Researcher: The target is a C-type lectin domain-containing protein from Gadus, possibly just one domain: MLHNKSLYRVSTTKKGWRASREDCQKRKADLVVINSREELAFVSRLMDTSWIGLSDREKEGTHKWVDGTPMTSSWRHVKPRDDGGARDCVVAGEDGWSEEPCNRLHHWICEKVLDLDHLEAERNKEGPRPGSSGG
The starting binder is a nanobody: EVQLVESGGGVVQPGGSLRLSCVASRITGPILAMAWYRQTPGNQRDWLATIGLSGRIRYADSVKGRFTVSRDNAKNTVYLQMNSLRPEDTALYYCRDNFDDYWGQGTLVTVSS

Predicted starting complex, target first:
């Protein structure tokens, strides 16, 4: 599904976060990275509760997107787990984001960001230069 | 920056009704998941209800059947209709943006005869 220069794929099965990410990567994509309220609204219509590309697996309490983008203040609110402090992965749900054990099974959403500018540059390569005597 | 402002609180007799409003300003794009909470002195904020991204609504058992949430996307407003109010509903009521850590300042509801 194309939206705002990205292709999205919703899983038909449930997997843990790592396996979900690996499935996306086999398809030359990654788990979805959500950059705006508009993107979140779009993604949430695709699936109820899904793994997204956000975790604090590298540093407890510090959430990082799979593309290396730091989590902004607008997206920092993730409902913590009750069991205190385990490094976790994030689901986006109807009611908000929350931490879950990364081995729990959920649907997931893959995103492949398209380089439309590069593709347009390749399409616009021309033969004769403007103004040549061409005749 | 999103700002949340609650209004509509006041004093009401037991069995009465009030309608609270939560207006979100400075928002680009749609209202996301929004929730209502209440707090009594010395206690944590208690969750009451959430209206999710799709418009699906969930309620805490303590208010189910008496409280109703609705949303007006054109006004960026979420409402809490409170019916059959009881003295134990006396509290400071807050709305919250569940995807961001924004809370309103609260609106006071007092239920007393």
């Amino acid at each position: 599904m194309l939206h705002n220069k990205s292709l999205y794929r919703v899983s038909t099965t449930k997997k843990g976060w790592r396996a979900s990410r690996e499935d996306c990567q086999k398809r030359k994509a990654d788990l979805v990275v959500i950059n705006s309220r508009e993107e979140l609204a779009f993604v949430s219509r695709l699936m109820d509760t899904s793994w997204i590309g956000l975790s604090d697996r590298e540093k407890e309490g510090t959430h990082k997107w799979v593309d290396g983008t730091p989590m902004t203040s607008s997206w920092r609110h993730v409902k913590p787990r009750d069991d205190g402090g385990a490094r976790d992965c994030v689901v986006a749900g109807e009611d908000g984001w929350s931490e879950e054990p990364c081995n729990r099974l959920h649907h997931w959403i893959c995103e492949k960001v398209l380089d439309l500018d590069h593709l347009e540059a390749e399409r616009n390569k021309e033969g004769p230069r403007p103004g040549s005597s061409g005749g | 920056e999103v700002q949340l402002v609650e209004s509509g609180g006041g004093v009401v007799q037991p069995g009465g009704s009030l309608r609270l409003s939560c207006v979100a300003s400075r928002i680009t794009g749609p209202i996301l998941a929004m929730a209502w909470y209440r707090q009594t002195p010395g206690n944590q904020r208690d969750w009451l209800a959430t209206i999710g991204l799709s418009g699906r609504i969930r309620y805490a058992d303590s208010v189910k059947g008496r409280f109703t949430v609705s949303r007006d996307n054109a006004k960026n407003t979420v409402y809490l209709q409170m019916n059959s109010l009881r003295p134990e509903d006396t509290a400071l009521y807050y709305c919250r943006d569940n995807f961001d850590d924004y809370w309103g300042q609260g609106t006071l509801v007092t239920v007393s005869s």
Where do they meet?

Modeller: The site spans the target's helical Arg37, Glu38, Leu40, Ala41 and Ser44, strand residues Gly96 and Trp97, and loops carrying Trp75 to His77, Glu94 and Asp95. Numbering is sequential along each chain. Every structure and binding effect here is computed, not measured.

Researcher: The first round puts glutamate in place of the binder's Asp100, in CDR3, which salt-bridges target Arg37 and touches Ser74. Is the target held more firmly?

Modeller: Yes, more firmly, by prediction, so this becomes the parent sequence. Glu100 keeps both contacts and also packs against target Arg37 and Trp75, probably thanks to its extra methylene.

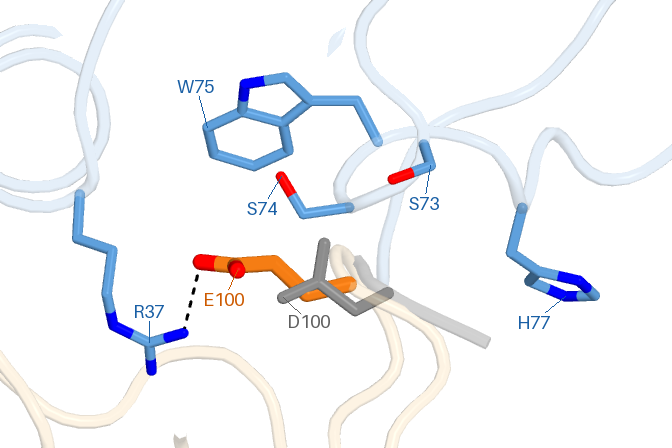
Glutamate replacing Asp100 near target Arg37 and Trp75, with the old side chain gray, the new orange and target residues blue. These views use one predicted model apiece and draw its polar contacts as dashes; a bond that most other predictions lack is treated as absent in the text.

Researcher: Next, asparagine replaces Gly29, which grazes target Arg37 from CDR1, and lysine replaces Asp101, which rests on target His77. Will the binder engage more strongly?

Modeller: No, less strongly, the prediction says. No reliable pose emerges, and neither swap can be blamed individually.

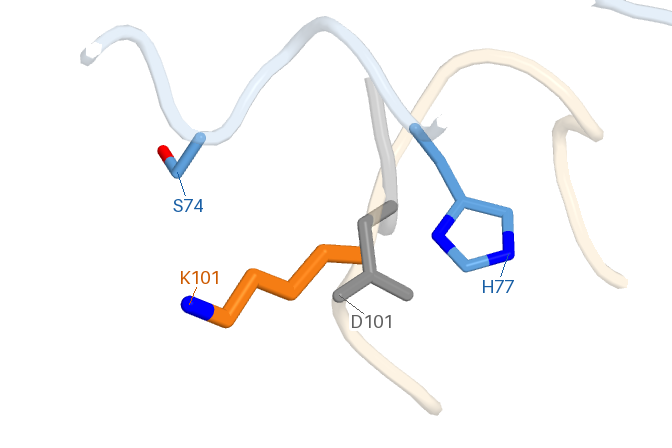
Lysine replacing Asp101 near target Ser74 and His77.

Researcher: In CDR2, Leu53 packs against target Leu40 and Ser44 and shares a backbone hydrogen bond with Glu94. With phenylalanine there, does the binder attach better?

Modeller: No, it is predicted to attach less well. Its placement is uncertain; a rigid ring may fit poorly against the helix.

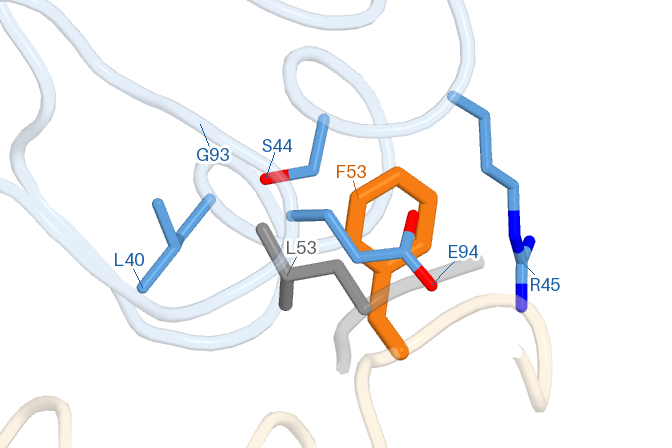
Phenylalanine replacing Leu53 near target Leu40, Ser44 and Glu94.

Researcher: Suppose threonine replaces Gly52, which only brushes target Glu94 and Asp95. An upgrade?

Modeller: No, a predicted downgrade, with no dependable pose. There may be little room for a side chain beside that loop.

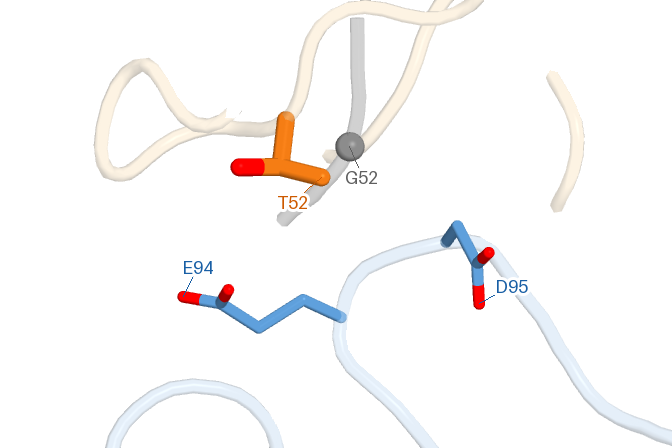
Threonine replacing Gly52 near target Glu94 and Asp95.

Researcher: Thr50 leans on target Asp95. Does serine in its place give a firmer hold than the parent sequence?

Modeller: No, a weaker one is expected, and the pose is unresolved. Serine keeps the hydroxyl but lacks the methyl, which may supply useful packing.

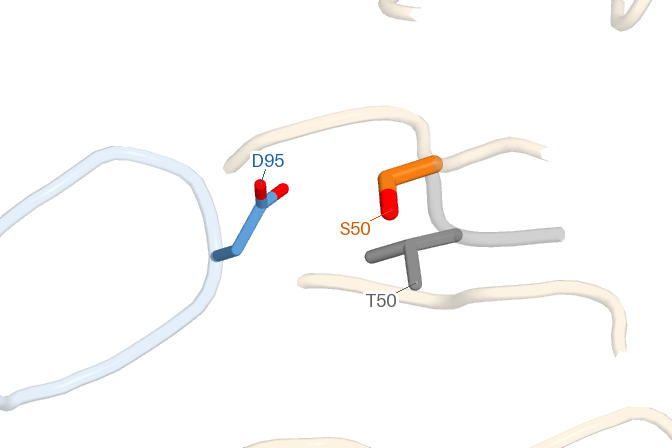
Serine replacing Thr50 near target Asp95.

Researcher: Will lysine in place of Ile27, which lies against target Arg37, strengthen engagement?

Modeller: No, modelled engagement weakens. Without a trustworthy pose, repulsion between two positive charges is only a plausible explanation.

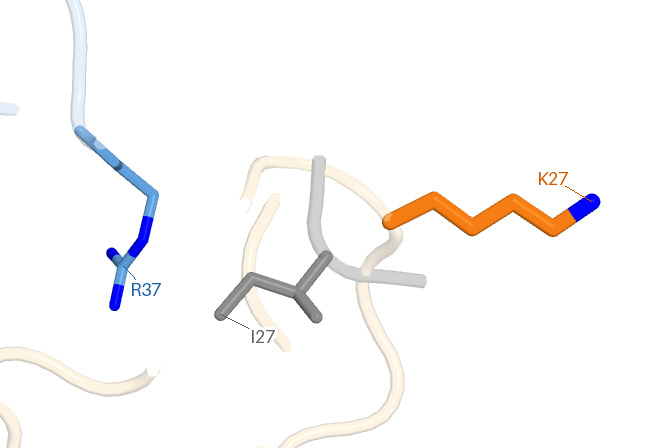
Lysine replacing Ile27 near target Arg37, overlaid on the earlier pose.

Researcher: CDR1's Leu32 nestles against target Arg37, Leu40 and Trp75. Does tryptophan there attach better?

Modeller: No, far less well, by prediction. The binder finds no convincing position, perhaps because the indole overfills that space.

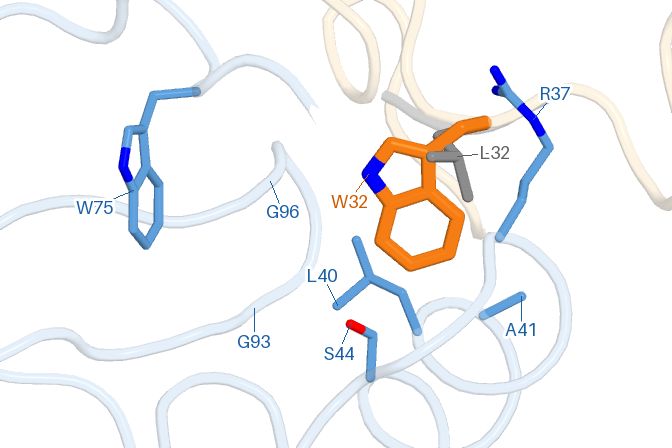
Tryptophan replacing Leu32 near target Arg37, Leu40 and Trp75.

Researcher: Pro30 packs against target Arg37 and Glu38, and its backbone hydrogen-bonds to Arg37. Would leucine be an upgrade?

Modeller: No, a large predicted downgrade, leaving the pose in doubt. Proline's ring may hold CDR1 in shape against the helix.

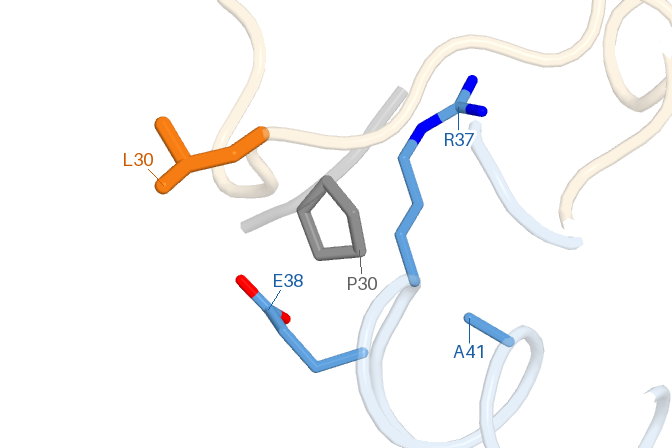
Leucine replacing Pro30 near target Arg37 and Glu38.

Researcher: Now serine replaces Gly52, at the edge of target Glu94 and Asp95, while aspartate replaces Glu100, the partner of target Arg37. A firmer hold?

Modeller: No, much looser in the prediction, with no settled pose. Both probably contribute: aspartate undoes the earlier gain, and threonine also fared worse than Gly52.

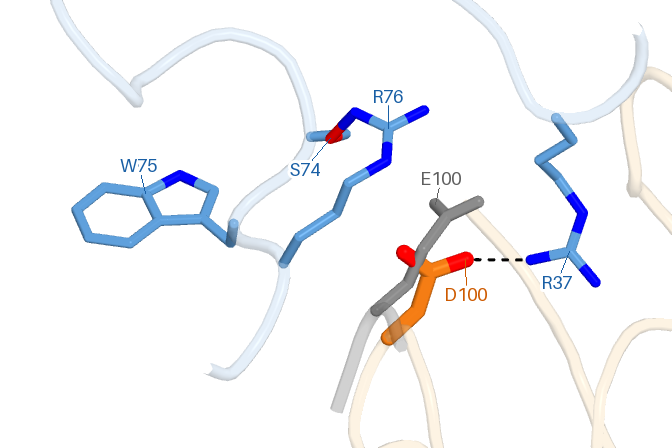
Aspartate replacing Glu100 near target Arg37, Ser74 and Trp75.

Researcher: Thr28 makes only glancing contact with target Arg37. Will valine engage more strongly?

Modeller: No, less strongly, as modelled. Valine's contact is equally marginal. Elsewhere, binder Arg56 gains packing on target Glu94, but Phe99 loses a backbone hydrogen bond to target Trp97, and Glu100 its packing on Arg37. The local contacts don't explain these shifts.

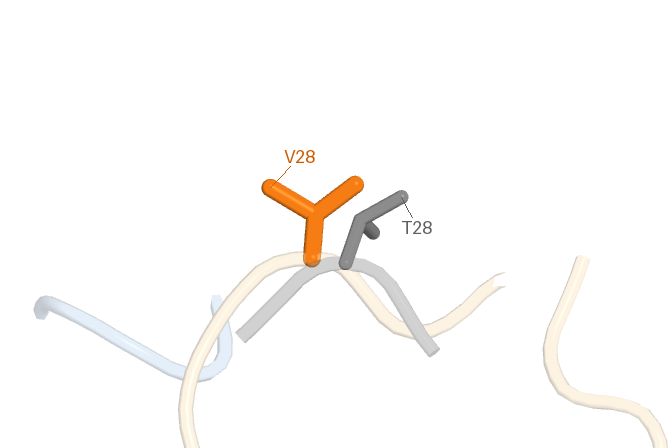
Valine replacing Thr28, with no target residue close enough to draw.

Researcher: In CDR3, Asp97 salt-bridges target Arg37, and Asn98 hydrogen-bonds to the backbone of target Asp95. With tyrosine and leucine respectively, is attachment better?

Modeller: No, it is predicted to be far poorer, and no credible pose appears. Tyrosine lacks the charge and leucine the amide, though their separate costs are unknown.

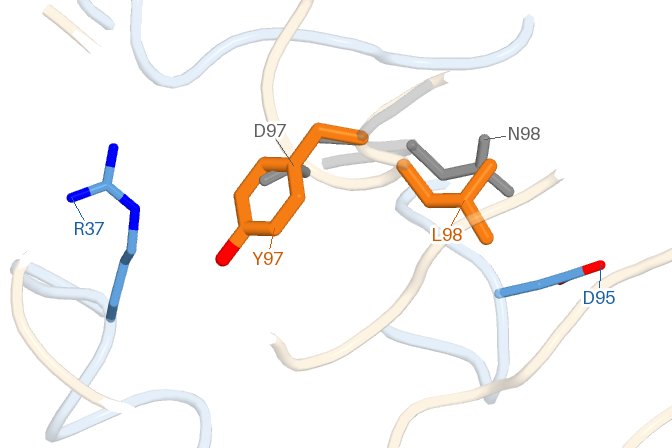
Tyrosine replacing Asp97 and leucine replacing Asn98 near target Arg37 and Asp95.

Researcher: Suppose isoleucine replaces Leu53, which meets target Leu40, Ser44 and Glu94, and threonine replaces Asp101, beside target His77. An upgrade?

Modeller: Yes, a predicted upgrade, and both join the parent sequence. Ile53 loses target Leu40 but adds a backbone hydrogen bond to Glu94, while Thr101 touches both Arg76 and His77. Binder Phe99 trades a backbone bond with target Trp97 for one with Arg76; binder Leu32 reaches target Ala41, and binder Arg96 loses its hydrogen bond to His77. The interface seems to resettle, and neither swap earns sole credit.

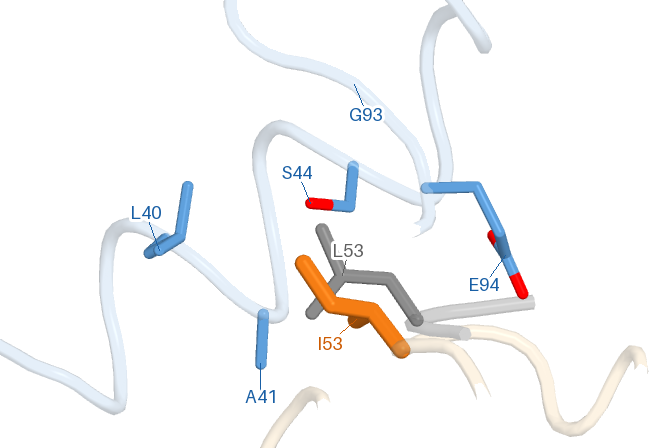
Isoleucine replacing Leu53 near target Leu40, Ser44 and Glu94.

Researcher: Phe99 sits against target Leu40, Trp75, Gly96 and Trp97, pairing its backbone with Arg76 and His77. Does tyrosine there hold the target more firmly?

Modeller: Yes, far more firmly by prediction, and it stays in the parent sequence. Tyr99 keeps the same partners, while binder Ile53 exchanges one hydrogen bond to target Glu94 for packing. The hydroxyl may suit the polar rim of this greasy patch, but the contacts don't explain so large a gain.

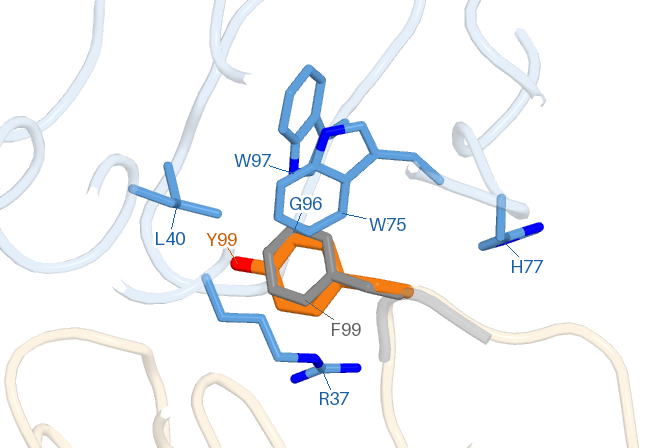
Tyrosine replacing Phe99 near target Leu40, Trp75 and Trp97.

Researcher: Leu32 now touches target Arg37, Leu40 and Ala41. Will phenylalanine strengthen engagement?

Modeller: No, predicted engagement falls sharply, with no clear pose. As with tryptophan, an aromatic ring seems too bulky here.

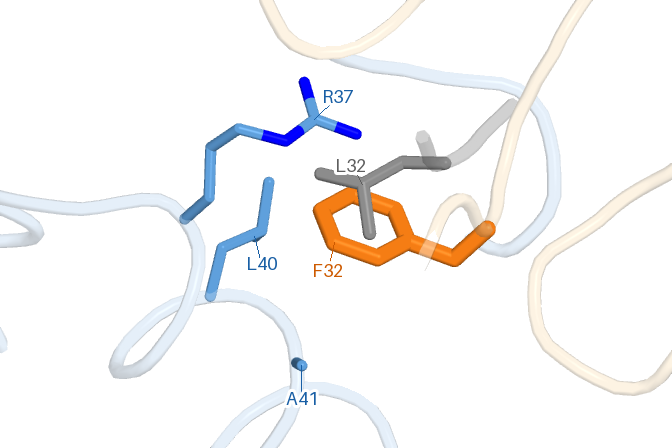
Phenylalanine replacing Leu32 near target Arg37, Leu40 and Ala41.

Researcher: Take phenylalanine in place of Tyr99, on the target's Leu40 and tryptophan patch, with aspartate in place of Thr101, against target Arg76 and His77. Better attachment?

Modeller: No, much worse, as computed. Phe99 still covers the patch but lacks the backbone bonds to target Arg76 and His77, and Asp101 touches only His77. Binder Arg96 regains its hydrogen bond to His77, apparently without compensating. Losing tyrosine probably matters, given the earlier round; aspartate's share is unclear.

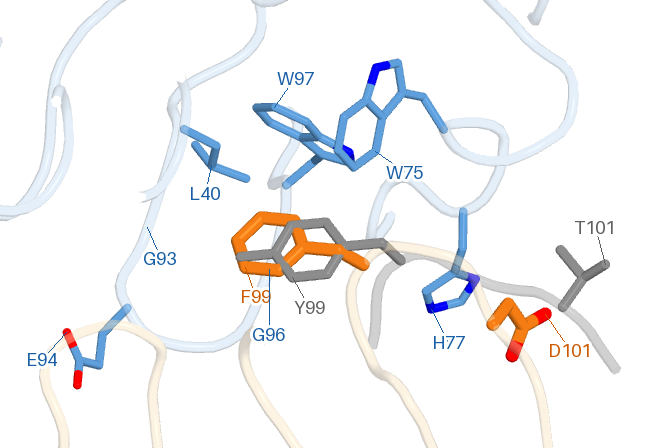
Phenylalanine replacing Tyr99 and aspartate replacing Thr101 near target Trp75, His77 and Trp97.

Researcher: Suppose arginine replaces Asp97, which forms a salt bridge with target Arg37. An upgrade?

Modeller: No, a steep predicted downgrade, without a reliable pose. Attraction probably becomes repulsion, and both variants lacking this acid fare badly.

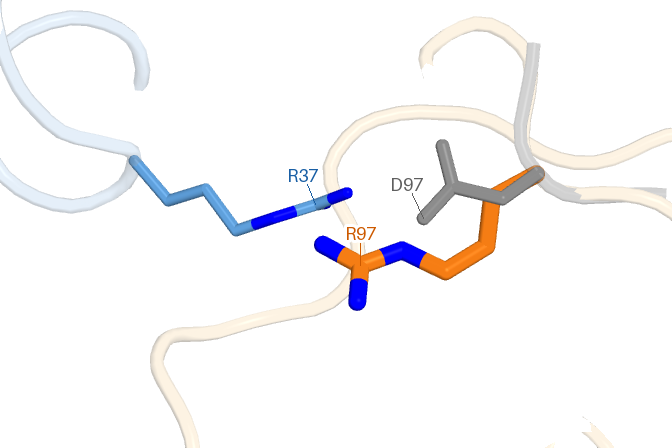
Arginine replacing Asp97 near target Arg37, overlaid on the earlier pose.

Researcher: Which design comes out best overall?

Modeller: The one carrying Ile53, Tyr99, Glu100 and Thr101: EVQLVESGGGVVQPGGSLRLSCVASRITGPILAMAWYRQTPGNQRDWLATIGISGRIRYADSVKGRFTVSRDNAKNTVYLQMNSLRPEDTALYYCRDNYETYWGQGTLVTVSS
It is predicted to bind far better than the starting nanobody, though its modelled interface is only moderately confident.

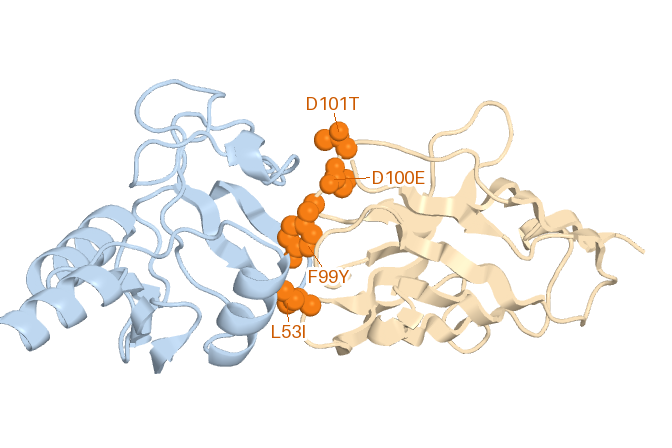
The final complex, target pale blue and binder pale orange, with side chains that differ from the start as orange spheres.

Researcher: What does this target want from a binder?

Modeller: The predictions favor surrounding target Arg37 with acids, aspartate at binder position 97 and the longer glutamate at 100, plus nonpolar packing from Ile27, Pro30 and Leu32. The target's Leu40, Trp75 and Trp97 patch suits an aromatic at binder position 99, tyrosine over phenylalanine.

Target Glu94 and Asp95 take salt bridges from binder Arg56 and Arg58 and hydrogen bonds from Ser54 and Asn98, though the arginines and serine are never varied. Binder Ile53 and Thr101 are favored as a pair, and Thr28, Thr50 and Gly52 are best kept. The predictions argue against positive charges near target Arg37, aromatic rings at binder positions 32 and 53, and a side chain at 52.